The target was the thioredoxin domain-containing protein from Mortierellaceae, possibly a single domain of it.

Target sequence: MVRDIKSLTEFQTLIASGRKIVVHFQKSLAEPCLRFVPKFEAFSQDHEGIEFVAVDIELLPEVARGAGIEAIPTVMAYDGKRVVHWHVGGGVDDLQYLIERFD

Starting minibinder sequence: MYVASPEFERRLAELSPEQREAVRAFLEDQRETLEEFGVDLDNLSRESLSRLREFRQAQAPNLSYEEFRTANLIIRLAREVIEAREQ

Predicted complex (target, then binder):
Amino acid sequence: MVRDIKSLTEFQTLIASGRKIVVHFQKSLAEPCLRFVPKFEAFSQDHEGIEFVAVDIELLPEVARGAGIEAIPTVMAYDGKRVVHWHVGGGVDDLQYLIERFD
Amino acid sequence: MYVASPEFERRLAELSPEQREAVRAFLEDQRETLEEFGVDLDNLSRESLSRLREFRQAQAPNLSYEEFRTANLIIRLAREVIEAREQ
């Protein structure tokens, strides 16, 4: 299940929790993101120990700016309140590599 | 302390006091590592920006959330200086 982040405060609280988190930075109407969304959702259902979330960079520009997002889709992994890896693009192979960077 | 170009300093002066302090503290705290990556804020160029991005990639797991955000702010300021020259 992929959670849609609604505010900067919600995002910061989630990061502060120290959980394993994978963030899809997206634009809701962009074709590469639209194609990636169902793949991201399916991937999330196979990895229950990880919180999968989506951030719309137009709705939450301060979240995107703080994360240094320069292109979409971008997927970023947080572990223990720290960024451990990220990539640009919506490839499932990249998702697998990304979660393997968790401790 | 860490030397940066006048254009970078001007953009830094436009930030909120809190952001400016965070940038200065970051540059002081990370000085040795930034030098190891060859980051040169006094002579900003596309190479300097590339070195900053390499620093961020390699050091992200060692940075707190706030430090990671500050690194991204520094990269943005550096990019803006370079882009202003290129227009």
């Amino acid at each position: 299940m992929v959670r849609d982040i609604k505010s900067l405060t919600e995002f910061q609280t989630l990061i502060a929790s120290g959980r394993k988190i994978v963030v899809h930075f997206q634009k809701s109407l962009a074709e590469p993101c639209l194609r990636f969304v169902p793949k991201f959702e399916a991937f999330s259902q196979d990895h229950e120990g990880i919180e999968f979330v989506a951030v719309d960079i137009e709705l939450l520009p301060e979240v995107a700016r703080g994360a240094g997002i320069e292109a979409i889709p971008t997927v970023m992994a947080y572990d223990g309140k720290r960024v451990v890896h990220w990539h640009v693009g919506g490839g499932v192979d990249d998702l697998q590599y990304l979660i393997e960077r968790f401790d | 302390m860490y030397v940066a170009s006048p254009e970078f300093e001007r953009r830094l002066a436009e930030l909120s006091p809190e952001q400016r302090e965070a940038v200065r503290a970051f540059l002081e705290d990370q000085r040795e590592t930034l030098e190891e990556f060859g980051v040169d804020l006094d002579n900003l160029s596309r190479e300097s920006l590339s070195r900053l991005r390499e620093f961020r990639q390699a050091q992200a797991p060692n940075l707190s959330y706030e430090e990671f955000r500050t690194a991204n702010l520094i990269i943005r300021l550096a990019r803006e200086v370079i882009e202003a020259r290129e227009q």

All structures and changes in binding described here were predicted by computer rather than measured in the lab.

## Candidate 1: Phe68 to Ile

The binder was modified by Phe68 to Ile, and its predicted affinity fell far below that of the template, meaning the best design so far. From helix 4, Phe68 had nestled against the target's Ala67, Met76, Val83 and Trp86. With isoleucine, no reliable binding arrangement emerged. A shorter, branched side chain probably could not cover this hydrophobic patch as the ring had.

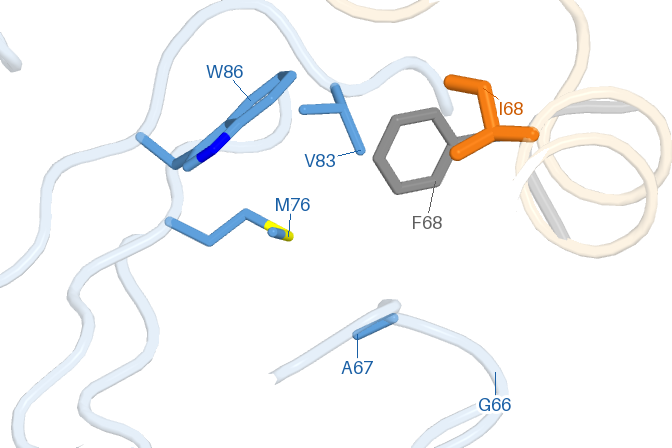
Phe68 to Ile laid onto the template's pose, with the old side chain gray, the new one orange, and target Gly66, Ala67, Met76, Val83 and Trp86 blue. In every panel, a dashed line is a polar contact in that particular model; the discussion ignores those that don't recur across predictions.

## Candidate 2: Leu15 to Glu

Incorporating Leu15 to Glu boosted predicted affinity, and this candidate became the template. Neither side chain at this binder loop position made lasting contact with the target, so the contacts did not explain the gain.

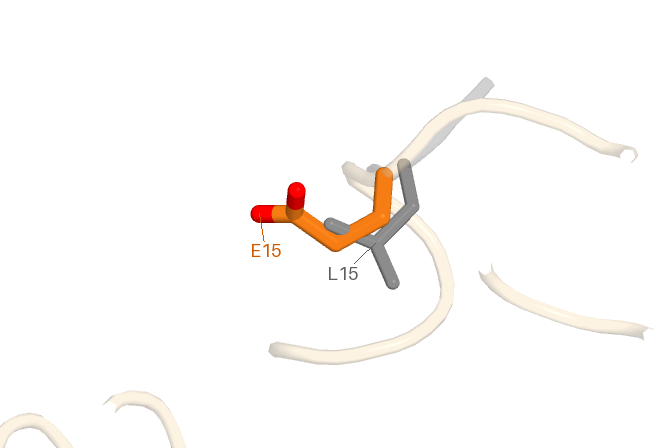
Leu15 to Glu, with no target residue near enough to draw.

## Candidate 3: Arg20 to Gln and Pro61 to Arg

For the binder carrying Arg20 to Gln and Pro61 to Arg, modelled association was strongly disfavored relative to the template. Arg20, in helix 2, had no steady target contact, while Pro61, in helix 3, had grazed the target's Arg82, Val83 and Val84. The candidate could not be placed with confidence and was dropped, with neither mutation individually to blame on this evidence.

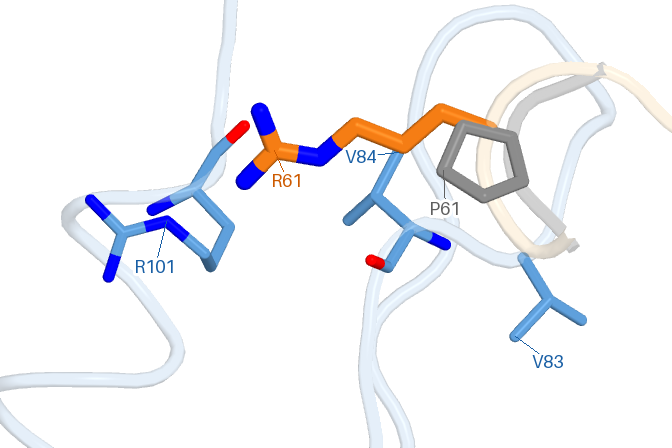
Pro61 to Arg laid onto the template's pose, beside target Val83, Val84 and Arg101.

## Candidate 4: Leu63 to Asp

Here Leu63 to Asp was examined, and predicted binding was greatly diminished. This residue, in the loop between helices 3 and 4, kept its backbone hydrogen bond to target Arg82, but binder Tyr65 lost its packing against target Gln12 and Ile15. A short, charged side chain may have unsettled the loop that positioned the tyrosine.

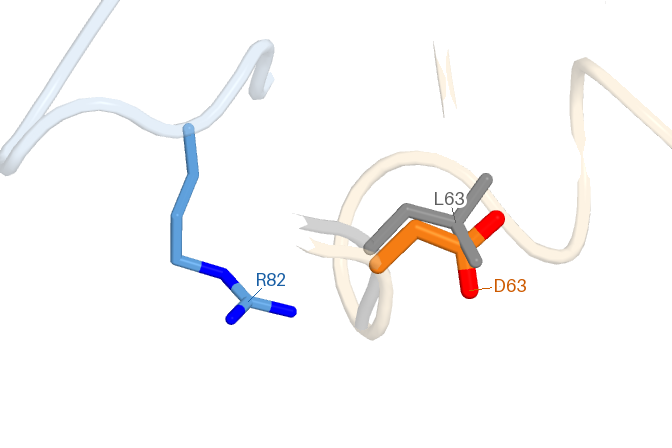
Leu63 to Asp beside target Arg82.

## Candidate 5: Pro61 to Arg and Arg69 to Val

The computed effect of Pro61 to Arg with Arg69 to Val was an improvement in binding, and both entered the template. Where proline had only brushed the target, Arg61 lay against target Val84, hydrogen-bonded to the backbone of target Arg101 despite their like charges, and formed a salt bridge with target Asp103. In helix 4, Val69 rested on target Gly66 as the arginine had. The added contacts offered a plausible explanation, but the two mutations' contributions were not separated.

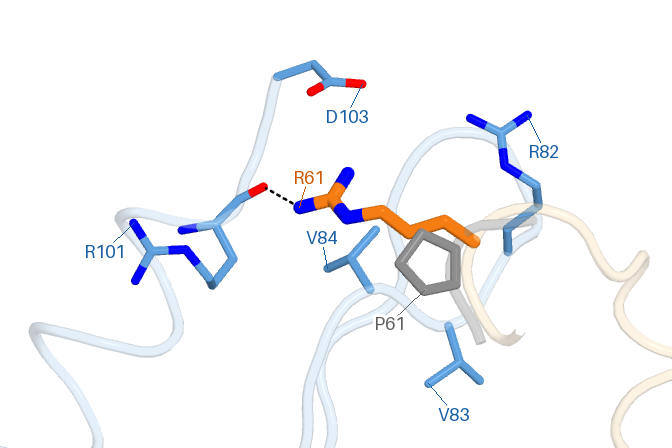
Pro61 to Arg with target Arg82, Val83, Val84, Arg101 and Asp103.

## Candidate 6: Arg76 to Trp

The Arg76 to Trp mutation hurt predicted binding and was not kept. Arg76, in helix 4, had sat near the similarly charged target Arg65, which tryptophan only skimmed. Binder Glu15 gained a salt bridge to that arginine, while binder Arg61 gained a hydrogen bond to the backbone of target Val84 but lost its bridge to target Asp103. Removing an apparent repulsion thus brought no net benefit, and these mixed changes did not clearly show why.

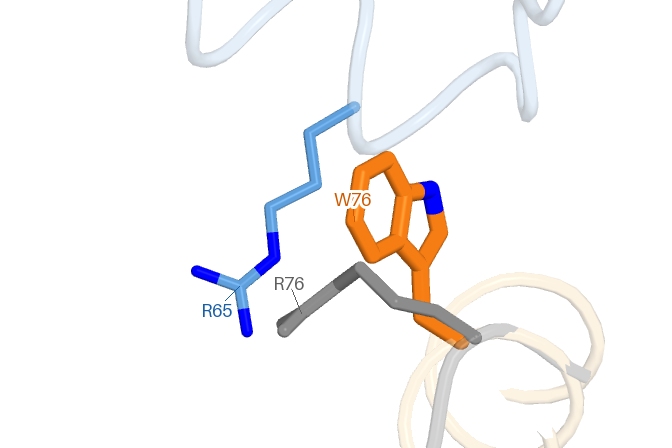
Arg76 to Trp beside target Arg65.

## Candidate 7: Arg61 to Ile and Glu66 to Thr

Arg61 to Ile and Glu66 to Thr modified the binder together, and its expected affinity fell sharply. Ile61 still touched target Val84 but could not make arginine's polar bonds to target Arg101 and Asp103. Binder Ala60 also lost contact with target Val83, and binder Tyr65 with target Gln12. Since binder position 66, in helix 4, had no steady partner on the target, position 61 seemed the likelier cause, though this was unproven.

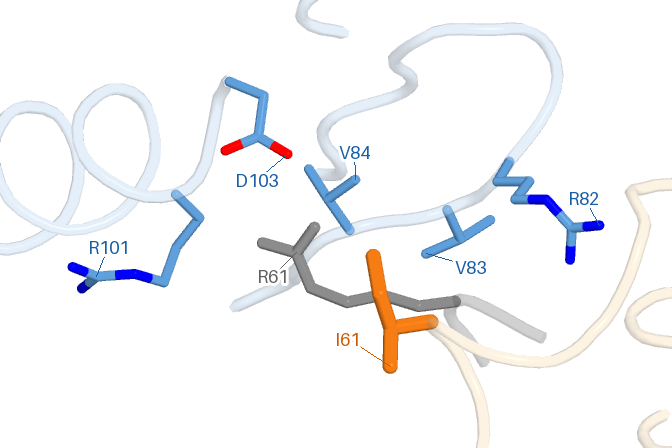
Arg61 to Ile with target Arg82, Val83, Val84, Arg101 and Asp103.

## Candidate 8: Ala60 to Phe and Tyr65 to Trp

With Ala60 to Phe and Tyr65 to Trp, predicted association was less favorable than for the template. Phe60, in helix 3, added target Val84 to alanine's partners, Val83 and Trp86. Trp65, in helix 4, kept target Phe11, Ile15 and Tyr78 and exchanged Gln12 for Ala67 and Val83.

However, binder Arg56 came off target Trp86, and binder Arg61 traded its bonds to target Arg101 and Asp103 for one to the backbone of target Val84. The added bulk may have displaced neighbors that mattered more than the new packing.

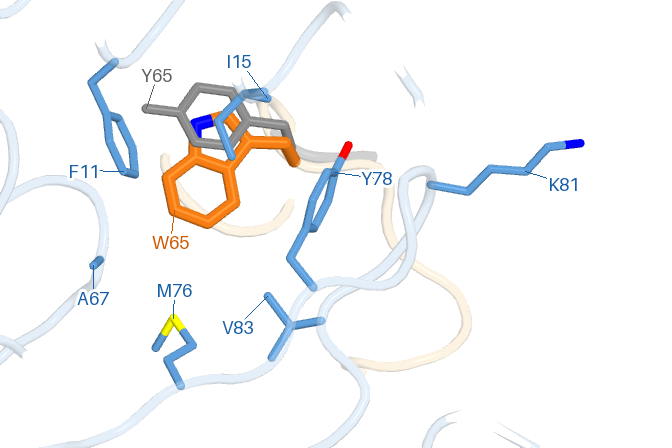
Tyr65 to Trp with target Phe11, Ile15, Ala67, Met76, Tyr78, Lys81 and Val83.

## Candidate 9: Arg56 to Tyr

Introducing Arg56 to Tyr severely reduced predicted affinity. Arg56, in helix 3, had lain against target Trp86, and the tyrosine version found no convincing fit. A flexible, positive side chain can pair well with tryptophan's electron-rich ring, an arrangement the stiffer, neutral tyrosine perhaps could not reproduce.

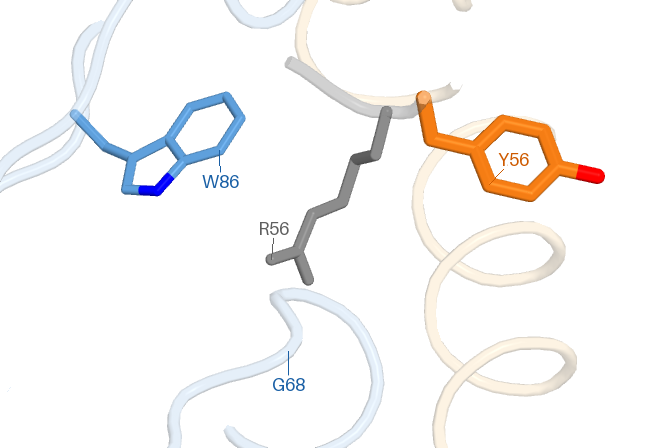
Arg56 to Tyr laid onto the template's pose, beside target Gly68 and Trp86.

## Candidate 10: Tyr65 to Asp

For the binder bearing Tyr65 to Asp, computed association was heavily disfavored. The tyrosine had packed against target Phe11, Gln12, Ile15 and Tyr78, and without it the binder's placement became uncertain. Aspartate, small and costly to remove from water, was presumably a poor match for this largely nonpolar surface.

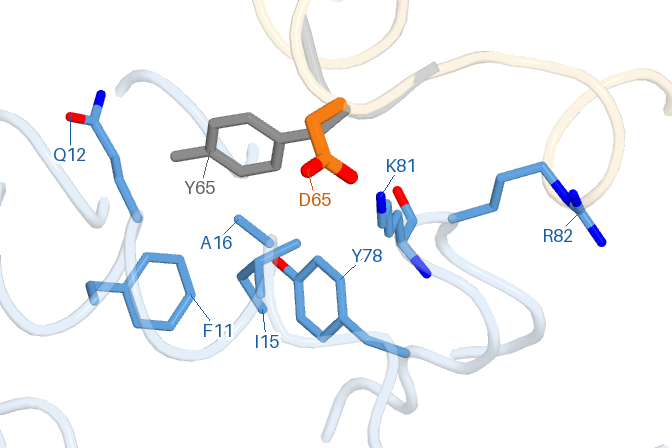
Tyr65 to Asp laid onto the template's pose, with target residues including Phe11, Gln12, Ile15 and Tyr78.

## Candidate 11: Pro17 to Glu

Pro17 to Glu was examined next, and predicted binding was essentially unaffected. Neither residue at this helix 2 position engaged the target consistently, and the template retained proline.

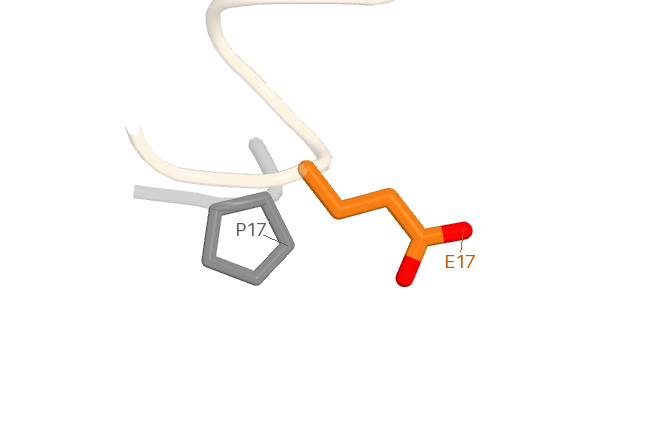
Pro17 to Glu, with no target residue close enough to show.

## Candidate 12: Phe68 to Ala

Judged against the template, the effect of Phe68 to Ala was a large reduction in modelled binding. The ring that had met target Ala67, Met76, Val83 and Trp86 was gone, and no dependable complex emerged. Together with the isoleucine result, this suggested that the patch needed size and a flat shape as well as hydrophobicity.

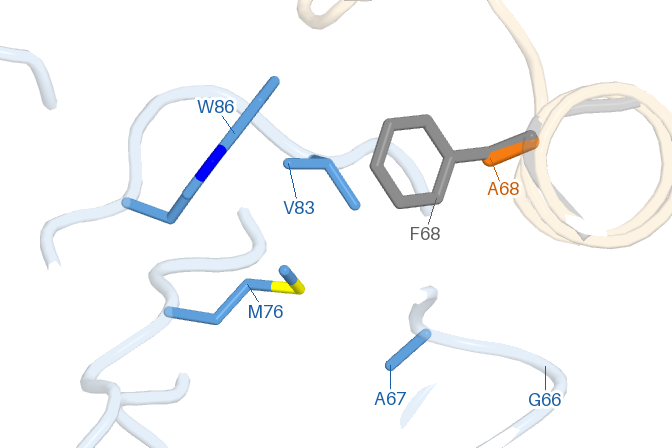
Phe68 to Ala laid onto the template's pose, with target Gly66, Ala67, Met76, Val83 and Trp86.

## Candidate 13: Asn72 to Leu

The Asn72 to Leu mutation badly hurt predicted binding. From helix 4, Asn72 had hydrogen-bonded to the backbone of target Gly66 and Ala67 and rested against target Gly68. Leucine, similar in size but unable to form side-chain hydrogen bonds, left the binder without a trustworthy placement. This stretch of target backbone probably needed a polar partner.

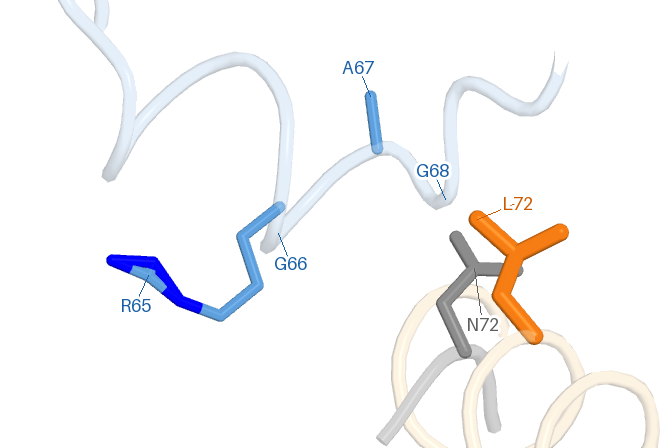
Asn72 to Leu with target Arg65, Gly66, Ala67 and Gly68.

## Candidate 14: Gln57 to Arg

The binder was altered through Gln57 to Arg, and its predicted affinity rose, making this the new template. Gln57, in helix 3, had leaned on target Trp86. Arginine preserved that packing and added a hydrogen bond to the same residue's backbone, probably helped by its longer reach.

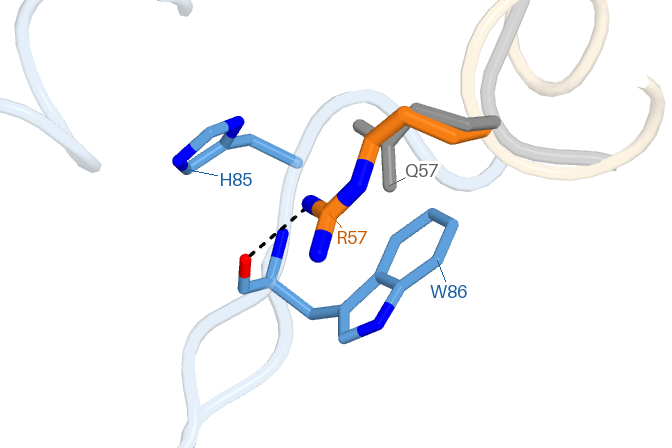
Gln57 to Arg beside target His85 and Trp86.

## Candidate 15: Asn62 to Lys

Incorporating Asn62 to Lys greatly reduced expected affinity. At the end of helix 3, Asn62 had made a backbone hydrogen bond to target Arg82, whereas lysine scarcely reached that residue. Asparagine readily adopts the backbone shapes found where helices end, so replacing it may have distorted the turn.

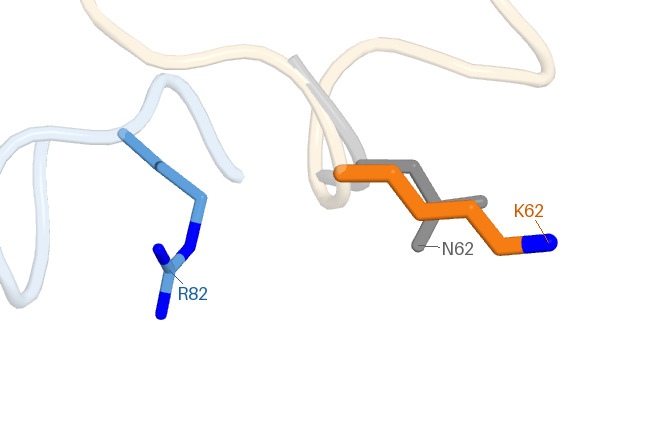
Asn62 to Lys beside target Arg82.

## Candidate 16: Leu63 to Tyr

For the binder with Leu63 to Tyr, predicted association was far less favorable than for the template. The backbone hydrogen bond to target Arg82 gave way to a glancing contact, and binder Tyr65 lost its packing on target Tyr78. Both a small charged residue and a large aromatic one had now disturbed Tyr65, suggesting that leucine's fit helped organize this loop.

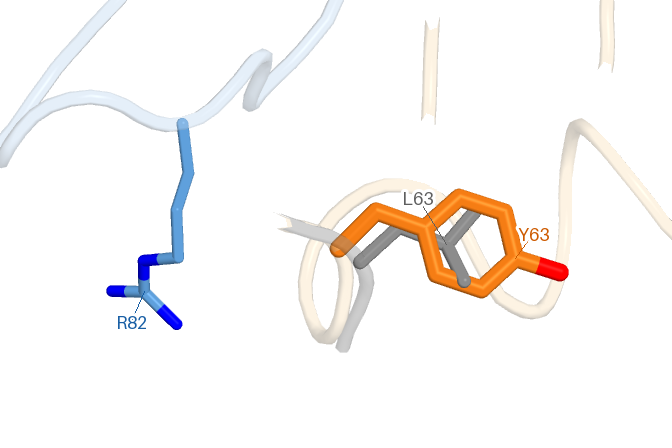
Leu63 to Tyr beside target Arg82.

## Candidate 17: Gln19 to Glu and Glu32 to Asp

Here Gln19 to Glu and Glu32 to Asp were examined together, and computed binding stayed about the same. Both were modest chemical changes in helix 2, without persistent target contact before or after. Neither was carried forward.

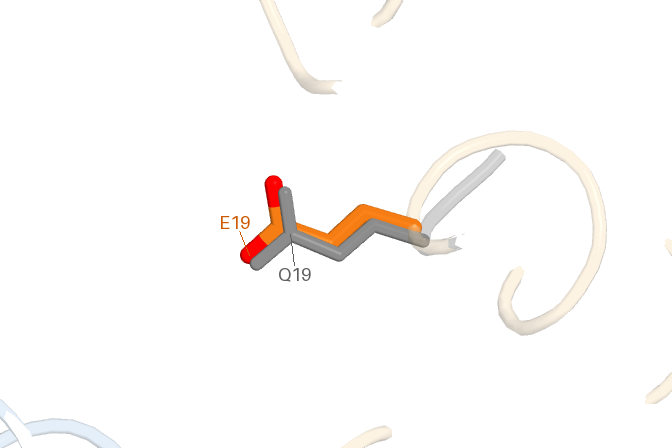
Gln19 to Glu, with no target residue within drawing distance.

## Candidate 18: Gln19 to Glu

The predicted effect of Gln19 to Glu alone was neutral, and the template stood. The position again had no steady hold on the target. This result made it unlikely that the preceding pair had concealed large opposing effects.

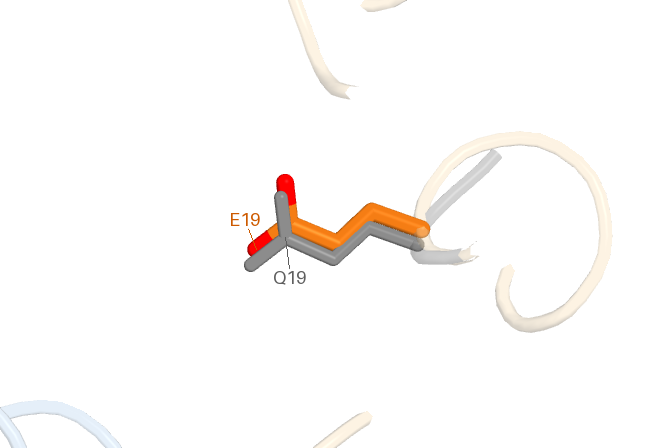
Gln19 to Glu, with no target residue near enough to appear.

## Candidate 19: Arg20 to Gln

The Arg20 to Gln mutation was neutral for predicted binding and was not adopted. Neither residue made stable contact with the target. Candidate 3 may therefore have suffered from introducing binder Arg61 while Arg69 remained, or from its particular pairing of mutations, although the template had changed too much to be sure.

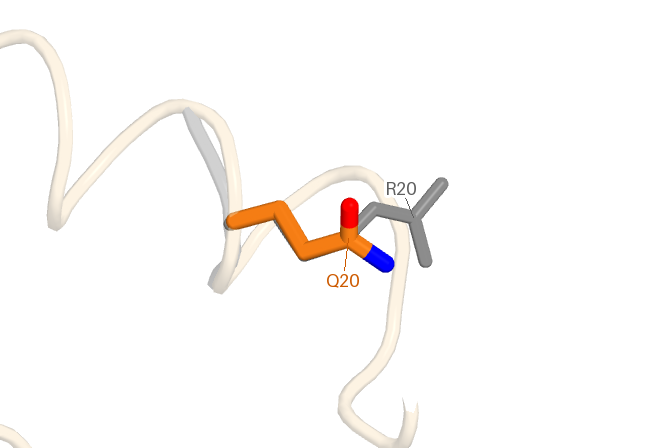
Arg20 to Gln, with no target residue close enough to draw.

## The final design and what the predictions favored

Candidate 14 was the best design, with predicted binding far better than that of the starting minibinder. It carried Leu15 to Glu, Gln57 to Arg, Pro61 to Arg and Arg69 to Val.

Final sequence: MYVASPEFERRLAEESPEQREAVRAFLEDQRETLEEFGVDLDNLSRESLSRLREFRRAQARNLSYEEFVTANLIIRLAREVIEAREQ

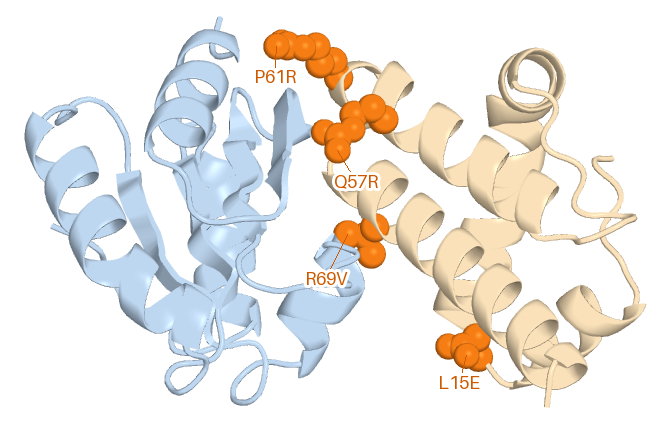
The final complex, with the target pale blue, the binder pale orange and side chains differing from the start as orange spheres.

The predictions favored an interface carried by binder helices 3 and 4 and their connecting loop. Its nonpolar core called for aromatic rings: Phe68 against target Ala67, Met76, Val83 and Trp86, and Tyr65 against target Gln12, Ile15 and Tyr78. Alongside them, a small Ala60 fitted against target Val83 and Trp86.

Long, positive side chains suited helix 3, with Arg56 and Arg57 on target Trp86 and Arg61 reaching target Val84 and the backbone of Arg101. Binder Arg61 was favored only in designs that also had Val69, and its salt bridge to target Asp103 was absent from the final model. Binder Arg53 and Arg79 formed salt bridges with target Glu70 but were never varied.

Backbone hydrogen bonding also appeared important. The predictions preferred a polar Asn72 facing target Gly66 and Ala67, and Asn62 and Leu63 holding the turn against target Arg82. Binder Glu15 was favored without an evident contact, while helix 2 mutations on their own made little difference.

The computed results argued against shrinking the binder's core aromatics, putting a nonpolar residue at 72, altering the turn at 62 and 63, swapping Arg56 or Arg76 for an aromatic, enlarging positions 60 and 65 together, or combining Ile61 with Thr66.